User: The target is a HigA family addiction module antidote protein from Pseudomonadota, the antitoxin of a toxin-antitoxin pair.

Target sequence: MPKTSRSSTITEPGSASAGFGPAIHPGEILREDYLVPLRLTPYALAKRLRVPRTRIERLAAGRTSVTADTALRLARFFGTTPQFWMNMQASHDLAVAAAATKEELEAIRALEQAA

Starting minibinder, 88 residues: MAEWERKLKEFIDYADKQEPKILAGALKGSAEAVLEKLAELGKEAISAIKNSDISEEEKEKAIRLVWRTVLMVGSHLGLEGLVEKLLQ

Modelled complex:
Amino acid sequence: MPKTSRSSTITEPGSASAGFGPAIHPGEILREDYLVPLRLTPYALAKRLRVPRTRIERLAAGRTSVTADTALRLARFFGTTPQFWMNMQASHDLAVAAAATKEELEAIRALEQAA
Amino acid sequence: MAEWERKLKEFIDYADKQEPKILAGALKGSAEAVLEKLAELGKEAISAIKNSDISEEEKEKAIRLVWRTVLMVGSHLGLEGLVEKLLQ
Repeated sequence: MPKTSRSSTITEPGSASAGFGPAIHPGEILREDYLVPLRLTPYALAKRLRVPRTRIERLAAGRTSVTADTALRLARFFGTTPQFWMNMQASHDLAVAAAATKEELEAIRALEQAA
Repeated sequence: MAEWERKLKEFIDYADKQEPKILAGALKGSAEAVLEKLAELGKEAISAIKNSDISEEEKEKAIRLVWRTVLMVGSHLGLEGLVEKLLQ
């Protein structure tokens, strides 16, 4: 984690329920736990990562997913693994999908119960 | 210092102690045990926050901070699926 103290920014709706945890977008992690504490703008980060400015702006706003290319660049710059970013994207996508399809998923019988 | 602040500080301090070890590959003990301890501290912090007299907006921000922190550590460890089970 960055060594600077954590700070809050705009509030995003968080939902915790039985099942998957809250749908935390990796852009929230990027913004709140990297950009804000390090005083980096999305524009400055995009320049450092050698990508278009809008790619980082959209990601930090939670509007687009972390791609493998972006994960590799973030990992190089911040000293994480690329998997760190991809795993958070997967968790987000699973949380969103699980909430949206809960009843349909519950109708699928587990292999041990399939006769 | 209020109880929720003490519990949150204890949680954050533990996370901050573990993350550099994880990144350096120097973590002692099992990754699952570290994440379980972190989640235990996180649950205690969330409970204290919920029982506090701060505003609902402040509660939500503090609780999201706890969730983000556990998710980040779990994701460094490749154990993000366990995060969800531990925080239920």

What is the site like?

Advisor: All structures and outcomes here come from computation, and none is measured. The target offers a loop from Gly19 to Ile24, a helical stretch with acidic Glu28, Glu32 and Asp33, and a hydrophobic surface that includes Ile29, Phe84 and Met88. The binder meets it mainly through helix 3, helped by helix 4. Each variant is compared with the parent sequence, meaning the best design so far.

User: What does Q88H do?

Advisor: The binder's terminal Gln88 rests against target Gly19 and hydrogen bonds to its backbone. With histidine the design ranks about the same, so the parent sequence stays. His88 finds no stable partner, the pose shifts, and binder Glu84 leaves target Gly19 and Phe20, suggesting that these contacts contribute little.

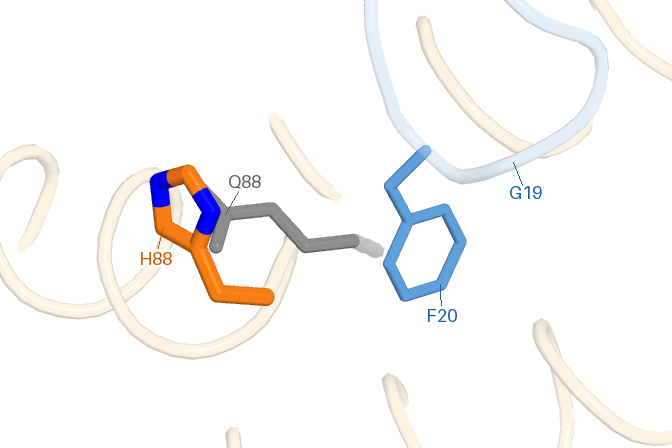
Q88H near target Gly19 and Phe20, with the old side chain in gray, the new one in orange and target residues in blue. Here and below, any dashes link polar atoms that lie close in one sampled model; the description keeps to bonds found in a majority of the models.

User: What about E84P?

Advisor: Glu84, in binder helix 4, lies against target Gly19 and Phe20. The swap is computed to be favorable and enters the parent sequence. Pro84 keeps the contact with Phe20, whose aromatic ring probably suits an uncharged neighbor better than a carboxylate.

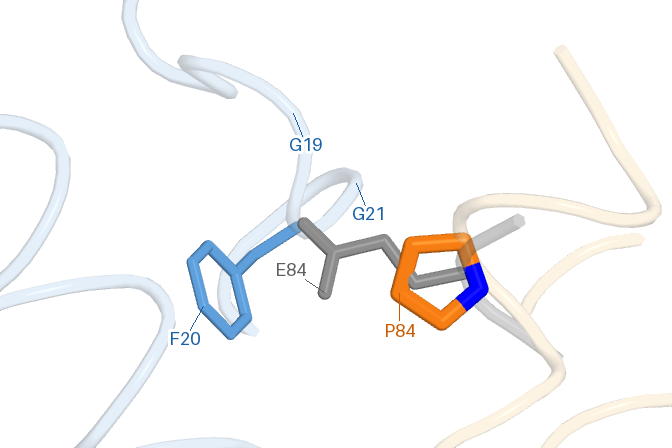
E84P beside target Gly19, Phe20 and Gly21.

User: How does R68N/H76F fare?

Advisor: Both sit in binder helix 3. Arg68 forms salt bridges with target Glu28 and Asp33 and also touches Ile24, Ile29 and Glu32, while His76 meets target Phe84. The variant ranks far worse and is dropped. It cannot be placed reliably on the target, so its contacts are unknown. Short, neutral asparagine plausibly fails to replace arginine at the acidic patch, though H76F may contribute.

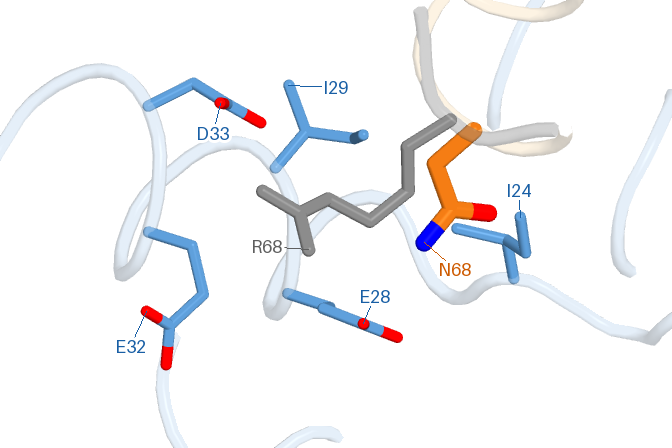
R68N overlaid on the parent pose, with target Ile24, Glu28, Ile29, Glu32 and Asp33.

User: And L65K?

Advisor: Leu65, also in binder helix 3, has no consistent contact with the target. Predicted affinity is far higher with lysine, and this variant becomes the parent sequence. Lys65 makes a salt bridge to target Asp33, so the gain likely comes from bringing a long, positive side chain within reach of the acidic patch.

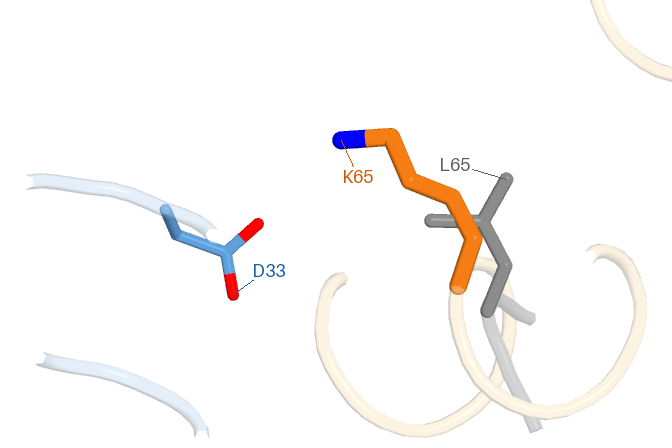
L65K with target Asp33.

User: What happens with S75F/H76Y?

Advisor: In binder helix 3, Ser75 and His76 both touch target Phe84, and the Ser75 backbone hydrogen bonds to target Asn87. This pair is predicted to bind far more weakly and is not kept. Phe75 spreads over target Phe84, Asn87, Met88 and Ser91, and Tyr76 stays on Phe84. However, binder Leu71 loses target Met88 and binder Glu80 loses target Asn87. The added bulk may disturb a close fit, but neither swap is isolated.

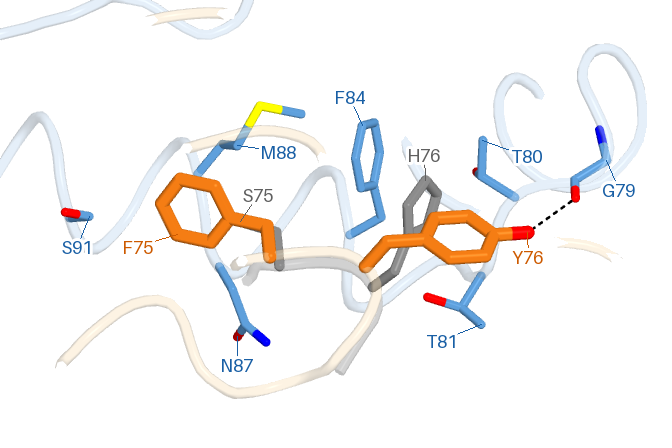
S75F/H76Y among target residues including Phe84, Asn87, Met88 and Ser91.

User: Where does R64Y land?

Advisor: Arg64 in binder helix 3 makes a salt bridge with target Glu28 and a hydrogen bond to the Ala23 backbone. Tyrosine is computed to be strongly unfavorable, so arginine stays. Tyr64 lies against target Pro22, Ile24 and Glu28, hydrogen bonding to the last. Meanwhile, binder Lys65 loses its salt bridge, and binder Arg68 stops packing against target Glu28 and Glu32. A neutral ring apparently cannot make up for the lost charge pairing.

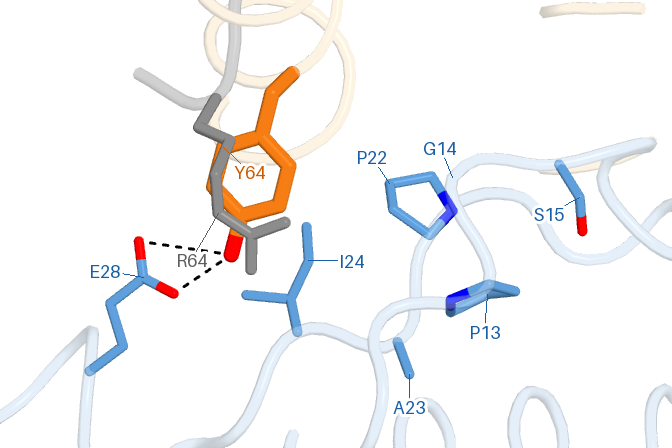
R64Y with target residues including Pro22, Ala23, Ile24 and Glu28.

User: What comes of F11A/L38A?

Advisor: Neither Phe11 in binder helix 1 nor Leu38 in helix 2 has a lasting target contact. The variant ranks better, and both swaps join the parent sequence. The alanines also stay clear of the target, but binder Leu23 now reaches target Thr80. Smaller side chains might let the helices settle differently, although the contacts give no firm explanation and cannot credit either swap.

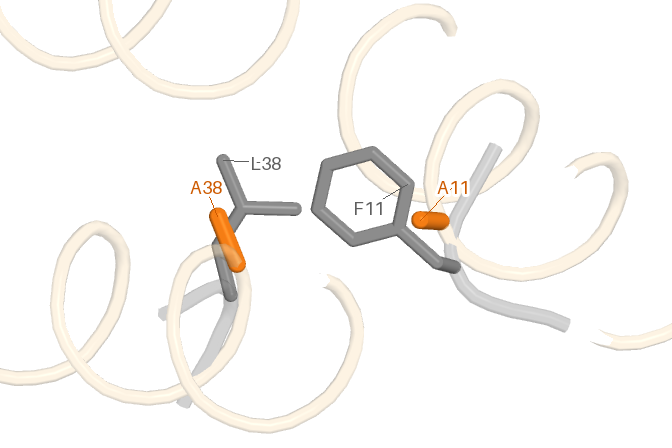
F11A/L38A in the binder, with no target residue near enough to draw.

User: How about K65Y/M72Y?

Advisor: Binder Lys65 pairs with target Asp33, and Met72, further along helix 3, nestles against target Ile29, Asp33 and Phe84. Predicted affinity is far lower, and the parent sequence stands. Tyr65 has no stable partner, while Tyr72 touches Ile29 and Phe84 and hydrogen bonds to target Tyr34. Binder Arg64 and Trp67 gain contacts on the target loop, but binder Arg68 and Leu23 lose packing. The missing salt bridge is a likely cause, possibly alongside the bulk of Tyr72.

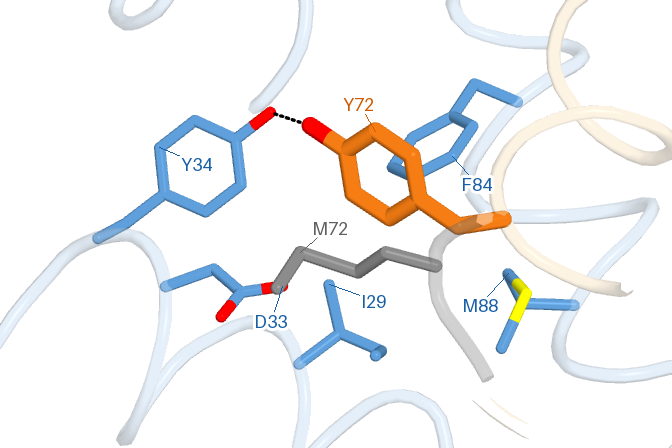
M72Y with target Ile29, Asp33, Tyr34, Phe84 and Met88.

User: What is the prediction for G78H?

Advisor: Gly78, in a binder loop, only grazes target Asn87. The ranking is essentially unchanged, and glycine is retained. His78 leans on target Gln83 and hydrogen bonds to Asn87, but such polar contacts may do little more than replace those with water.

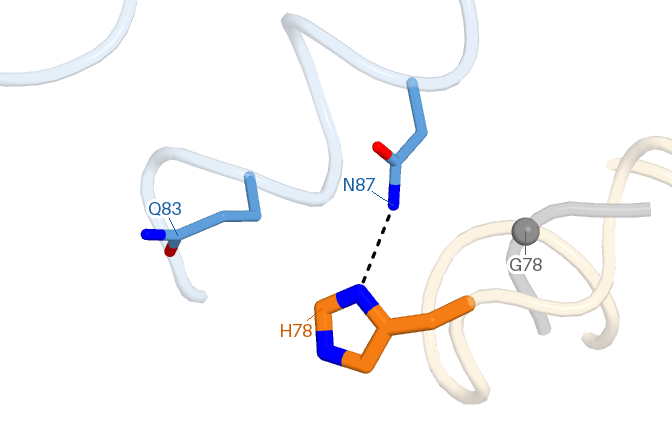
G78H near target Gln83 and Asn87.

User: And W67Y?

Advisor: Trp67 in binder helix 3 covers target Gly21 and Pro22. The swap is computed to be neutral and is not adopted. Tyr67 still meets Pro22, which suggests that either aromatic ring gives the proline an adequate surface.

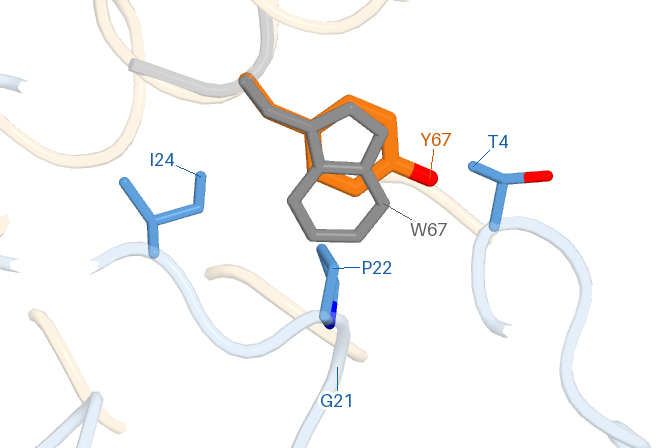
W67Y with target residues including Gly21, Pro22 and Ile24.

User: How does Q88S compare?

Advisor: In the current parent sequence, binder Gln88 has no persistent target contact. Serine ranks about level with it and is not taken up. Ser88 is equally unengaged, as might be expected at a mobile chain end.

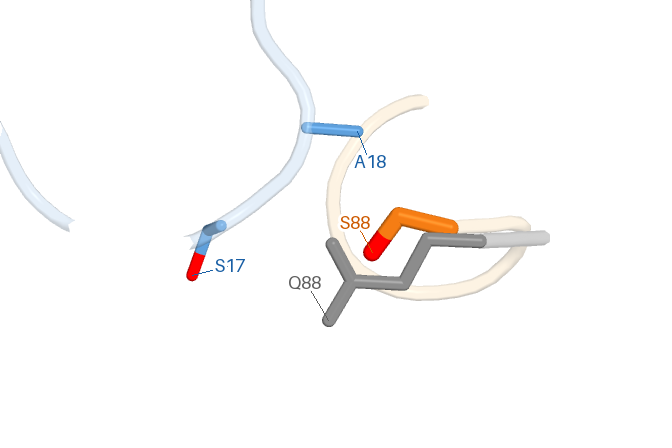
Q88S near target Ser17 and Ala18.

User: What about Q88F?

Advisor: This replaces the same free binder Gln88. Predicted affinity is about the same, leaving the parent sequence as it is. Phe88 does reach target Ala18 and Gly21, but the cost of holding a chain end still may offset that packing.

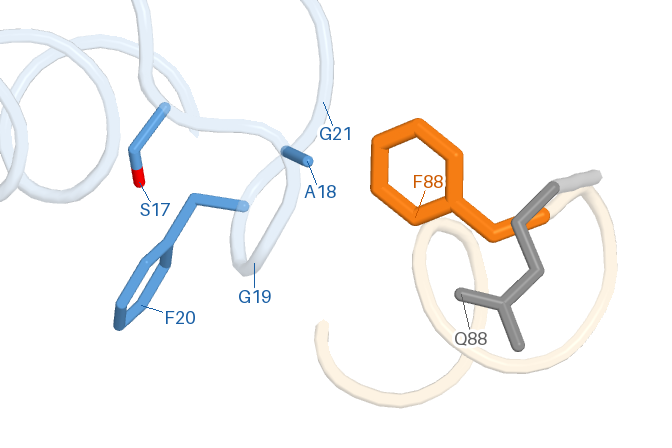
Q88F beside the target stretch from Ser17 to Gly21.

User: What does P84T do?

Advisor: Binder Pro84 now sits against target Phe20 and Gly21. The variant is predicted to bind about as tightly, so proline remains. Thr84 touches Phe20 and hydrogen bonds to its backbone. The earlier gain here therefore seems to owe more to removing glutamate than to proline's ring.

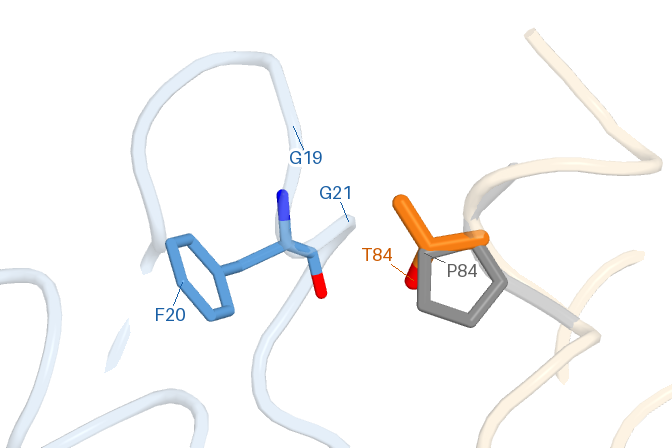
P84T with target Gly19, Phe20 and Gly21, the parent binder overlaid on the new pose.

User: How does M72N/K85W turn out?

Advisor: Binder Met72 contacts target Ile29, Asp33 and Phe84, whereas Lys85 in helix 4 has no regular target partner. Together the swaps are computed to be very unfavorable, and both are discarded. Asn72 hydrogen bonds to Asp33 and keeps Phe84 but loses Ile29, and Trp85 stays unengaged. Binder Ser75 trades its hydrogen bond with target Asn87 for one to the Phe84 backbone, and binder Leu23 leaves target Thr80. Poorer hydrophobic packing at position 72 is a plausible cause, though Trp85 cannot be excluded.

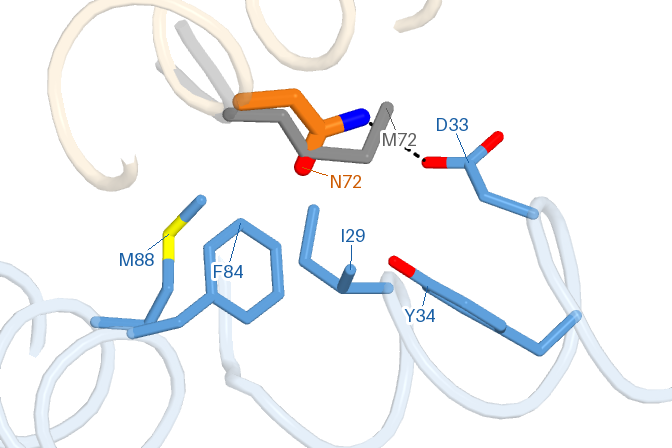
M72N among target Ile29, Asp33, Tyr34, Phe84 and Met88.

User: And W4Y?

Advisor: Trp4 in binder helix 1 makes no sustained target contact. The variant ranks about the same and is not carried forward. Tyr4 makes none either, consistent with a conservative change away from the interface.

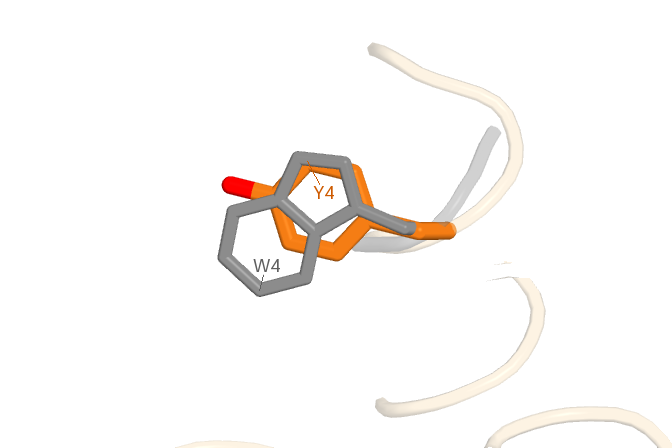
W4Y in the binder, with no target residue within drawing range.

User: What happens with E80A?

Advisor: Glu80 in binder helix 4 rests on target Asn87. Predicted affinity hardly moves, so the parent sequence holds. Ala80 merely brushes target Ser91, implying that the glutamate's contact is dispensable.

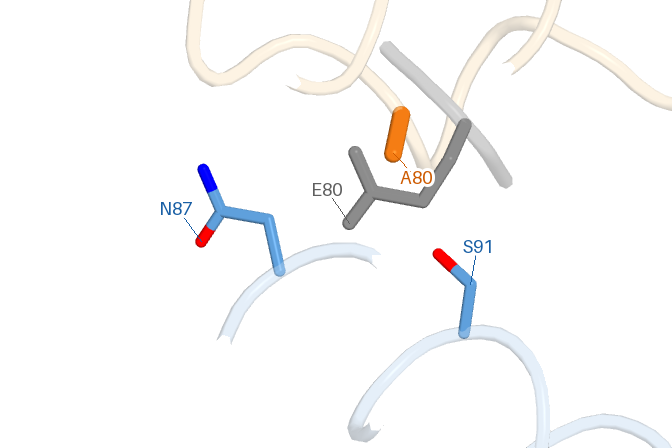
E80A near target Asn87 and Ser91.

User: Where does E19N/Q88I rank?

Advisor: Glu19 in binder helix 1 just skims target Tyr34, and binder Gln88 has no fixed partner. The pair ranks far worse and is set aside. Asn19 holds no target contact, while Ile88 meets target Gly19. These small changes do not explain the drop. The tolerance of position 88 for other swaps casts suspicion on E19N, perhaps because asparagine suits helices poorly, but that swap is not tested alone.

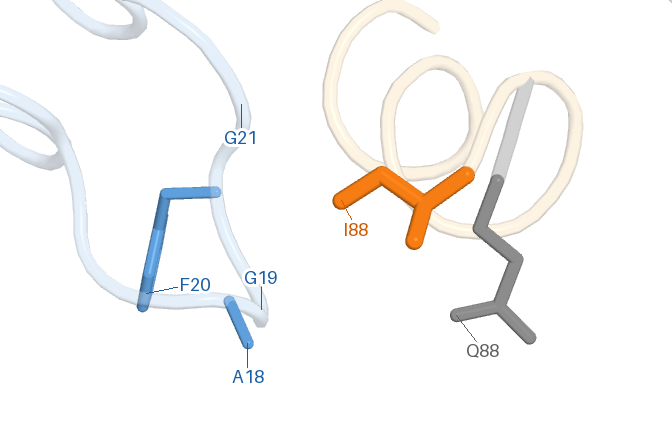
Q88I with target Ala18 to Gly21, the parent binder overlaid on the new pose.

User: What about H76R/P84I?

Advisor: Binder His76 lies against target Thr80 and Phe84, and binder Pro84 against target Phe20 and Gly21. The variant is predicted to bind much more weakly, so neither swap is kept. Ile84 preserves the proline's contacts, while Arg76 holds Phe84 but loses Thr80, which binder Leu23 also leaves. Arginine may fit this surface less well than a compact ring, though isoleucine could share the blame.

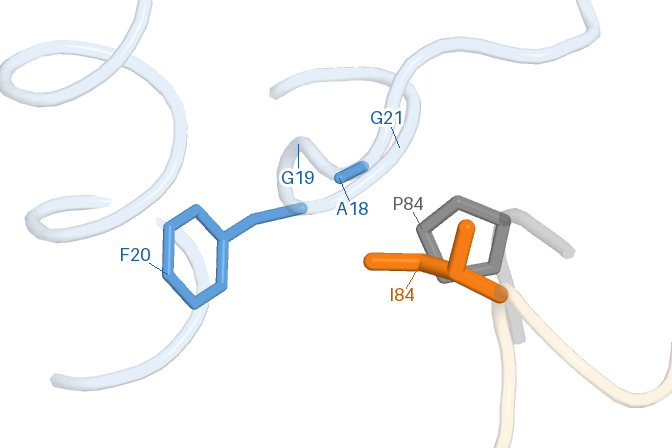
P84I beside target Ala18, Gly19, Phe20 and Gly21.

User: How does L71F/M72R fare?

Advisor: In binder helix 3, Leu71 touches target Ile24 and Met88, and Met72 touches target Ile29, Asp33 and Phe84. Predicted affinity is lower, and the parent sequence is retained. Phe71 keeps only Ile24. Arg72 maintains the methionine's contacts and adds a salt bridge to Asp33, but binder Lys65 loses its own. The new bridge may simply displace the old one while packing suffers, although the two swaps cannot be separated.

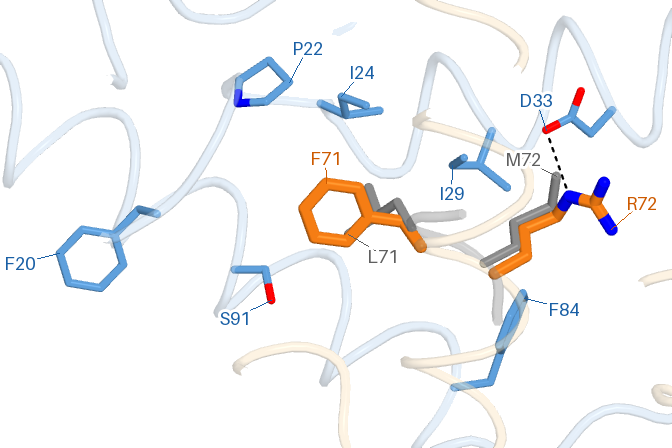
L71F/M72R with target residues including Ile24, Ile29, Asp33 and Phe84.

User: Which design is best overall?

Advisor: The one carrying F11A/L38A/L65K/E84P. It ranks far better than the start, and its interface is predicted with confidence.

Its sequence: MAEWERKLKEAIDYADKQEPKILAGALKGSAEAVLEKAAELGKEAISAIKNSDISEEEKEKAIRKVWRTVLMVGSHLGLEGLVPKLLQ

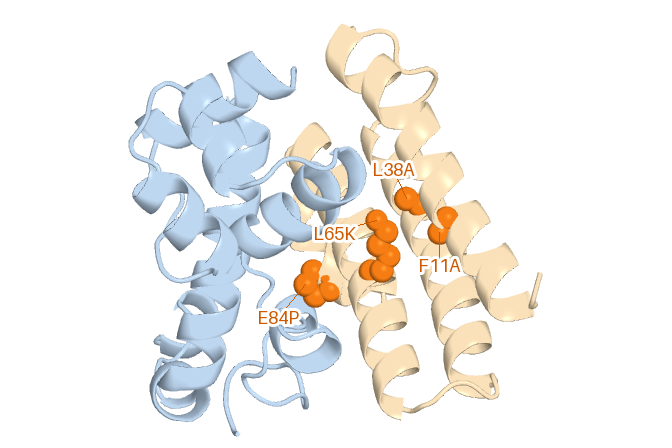
The whole final complex, with the target in pale blue, the binder in pale orange and side chains that differ from the start as orange spheres.

User: What does this target want from a binder?

Advisor: The predictions favor an interface carried by binder helix 3. Long, positive side chains at Arg64, Lys65 and Arg68 pair with target Glu28 and Asp33, with single swaps supporting the first two. Beside them, nonpolar binder Leu71 and Met72 cover target Ile24, Ile29, Phe84 and Met88, while the binder's small Ser75 and compact His76 fit against Phe84. The evidence for these four, as for Arg68, comes from paired swaps.

At the target loop, the predictions accept tryptophan or tyrosine at binder position 67 and favor uncharged proline or threonine over glutamate at 84. Away from the interface, they favor alanines at binder positions 11 and 38 as a pair. Extra contacts from binder positions 78 and 88 bring no computed gain.

The predictions argue against removing the positive charges, crowding binder positions 71, 72, 75 and 76 with larger side chains, or making 72 polar, especially when a new contact displaces an existing one.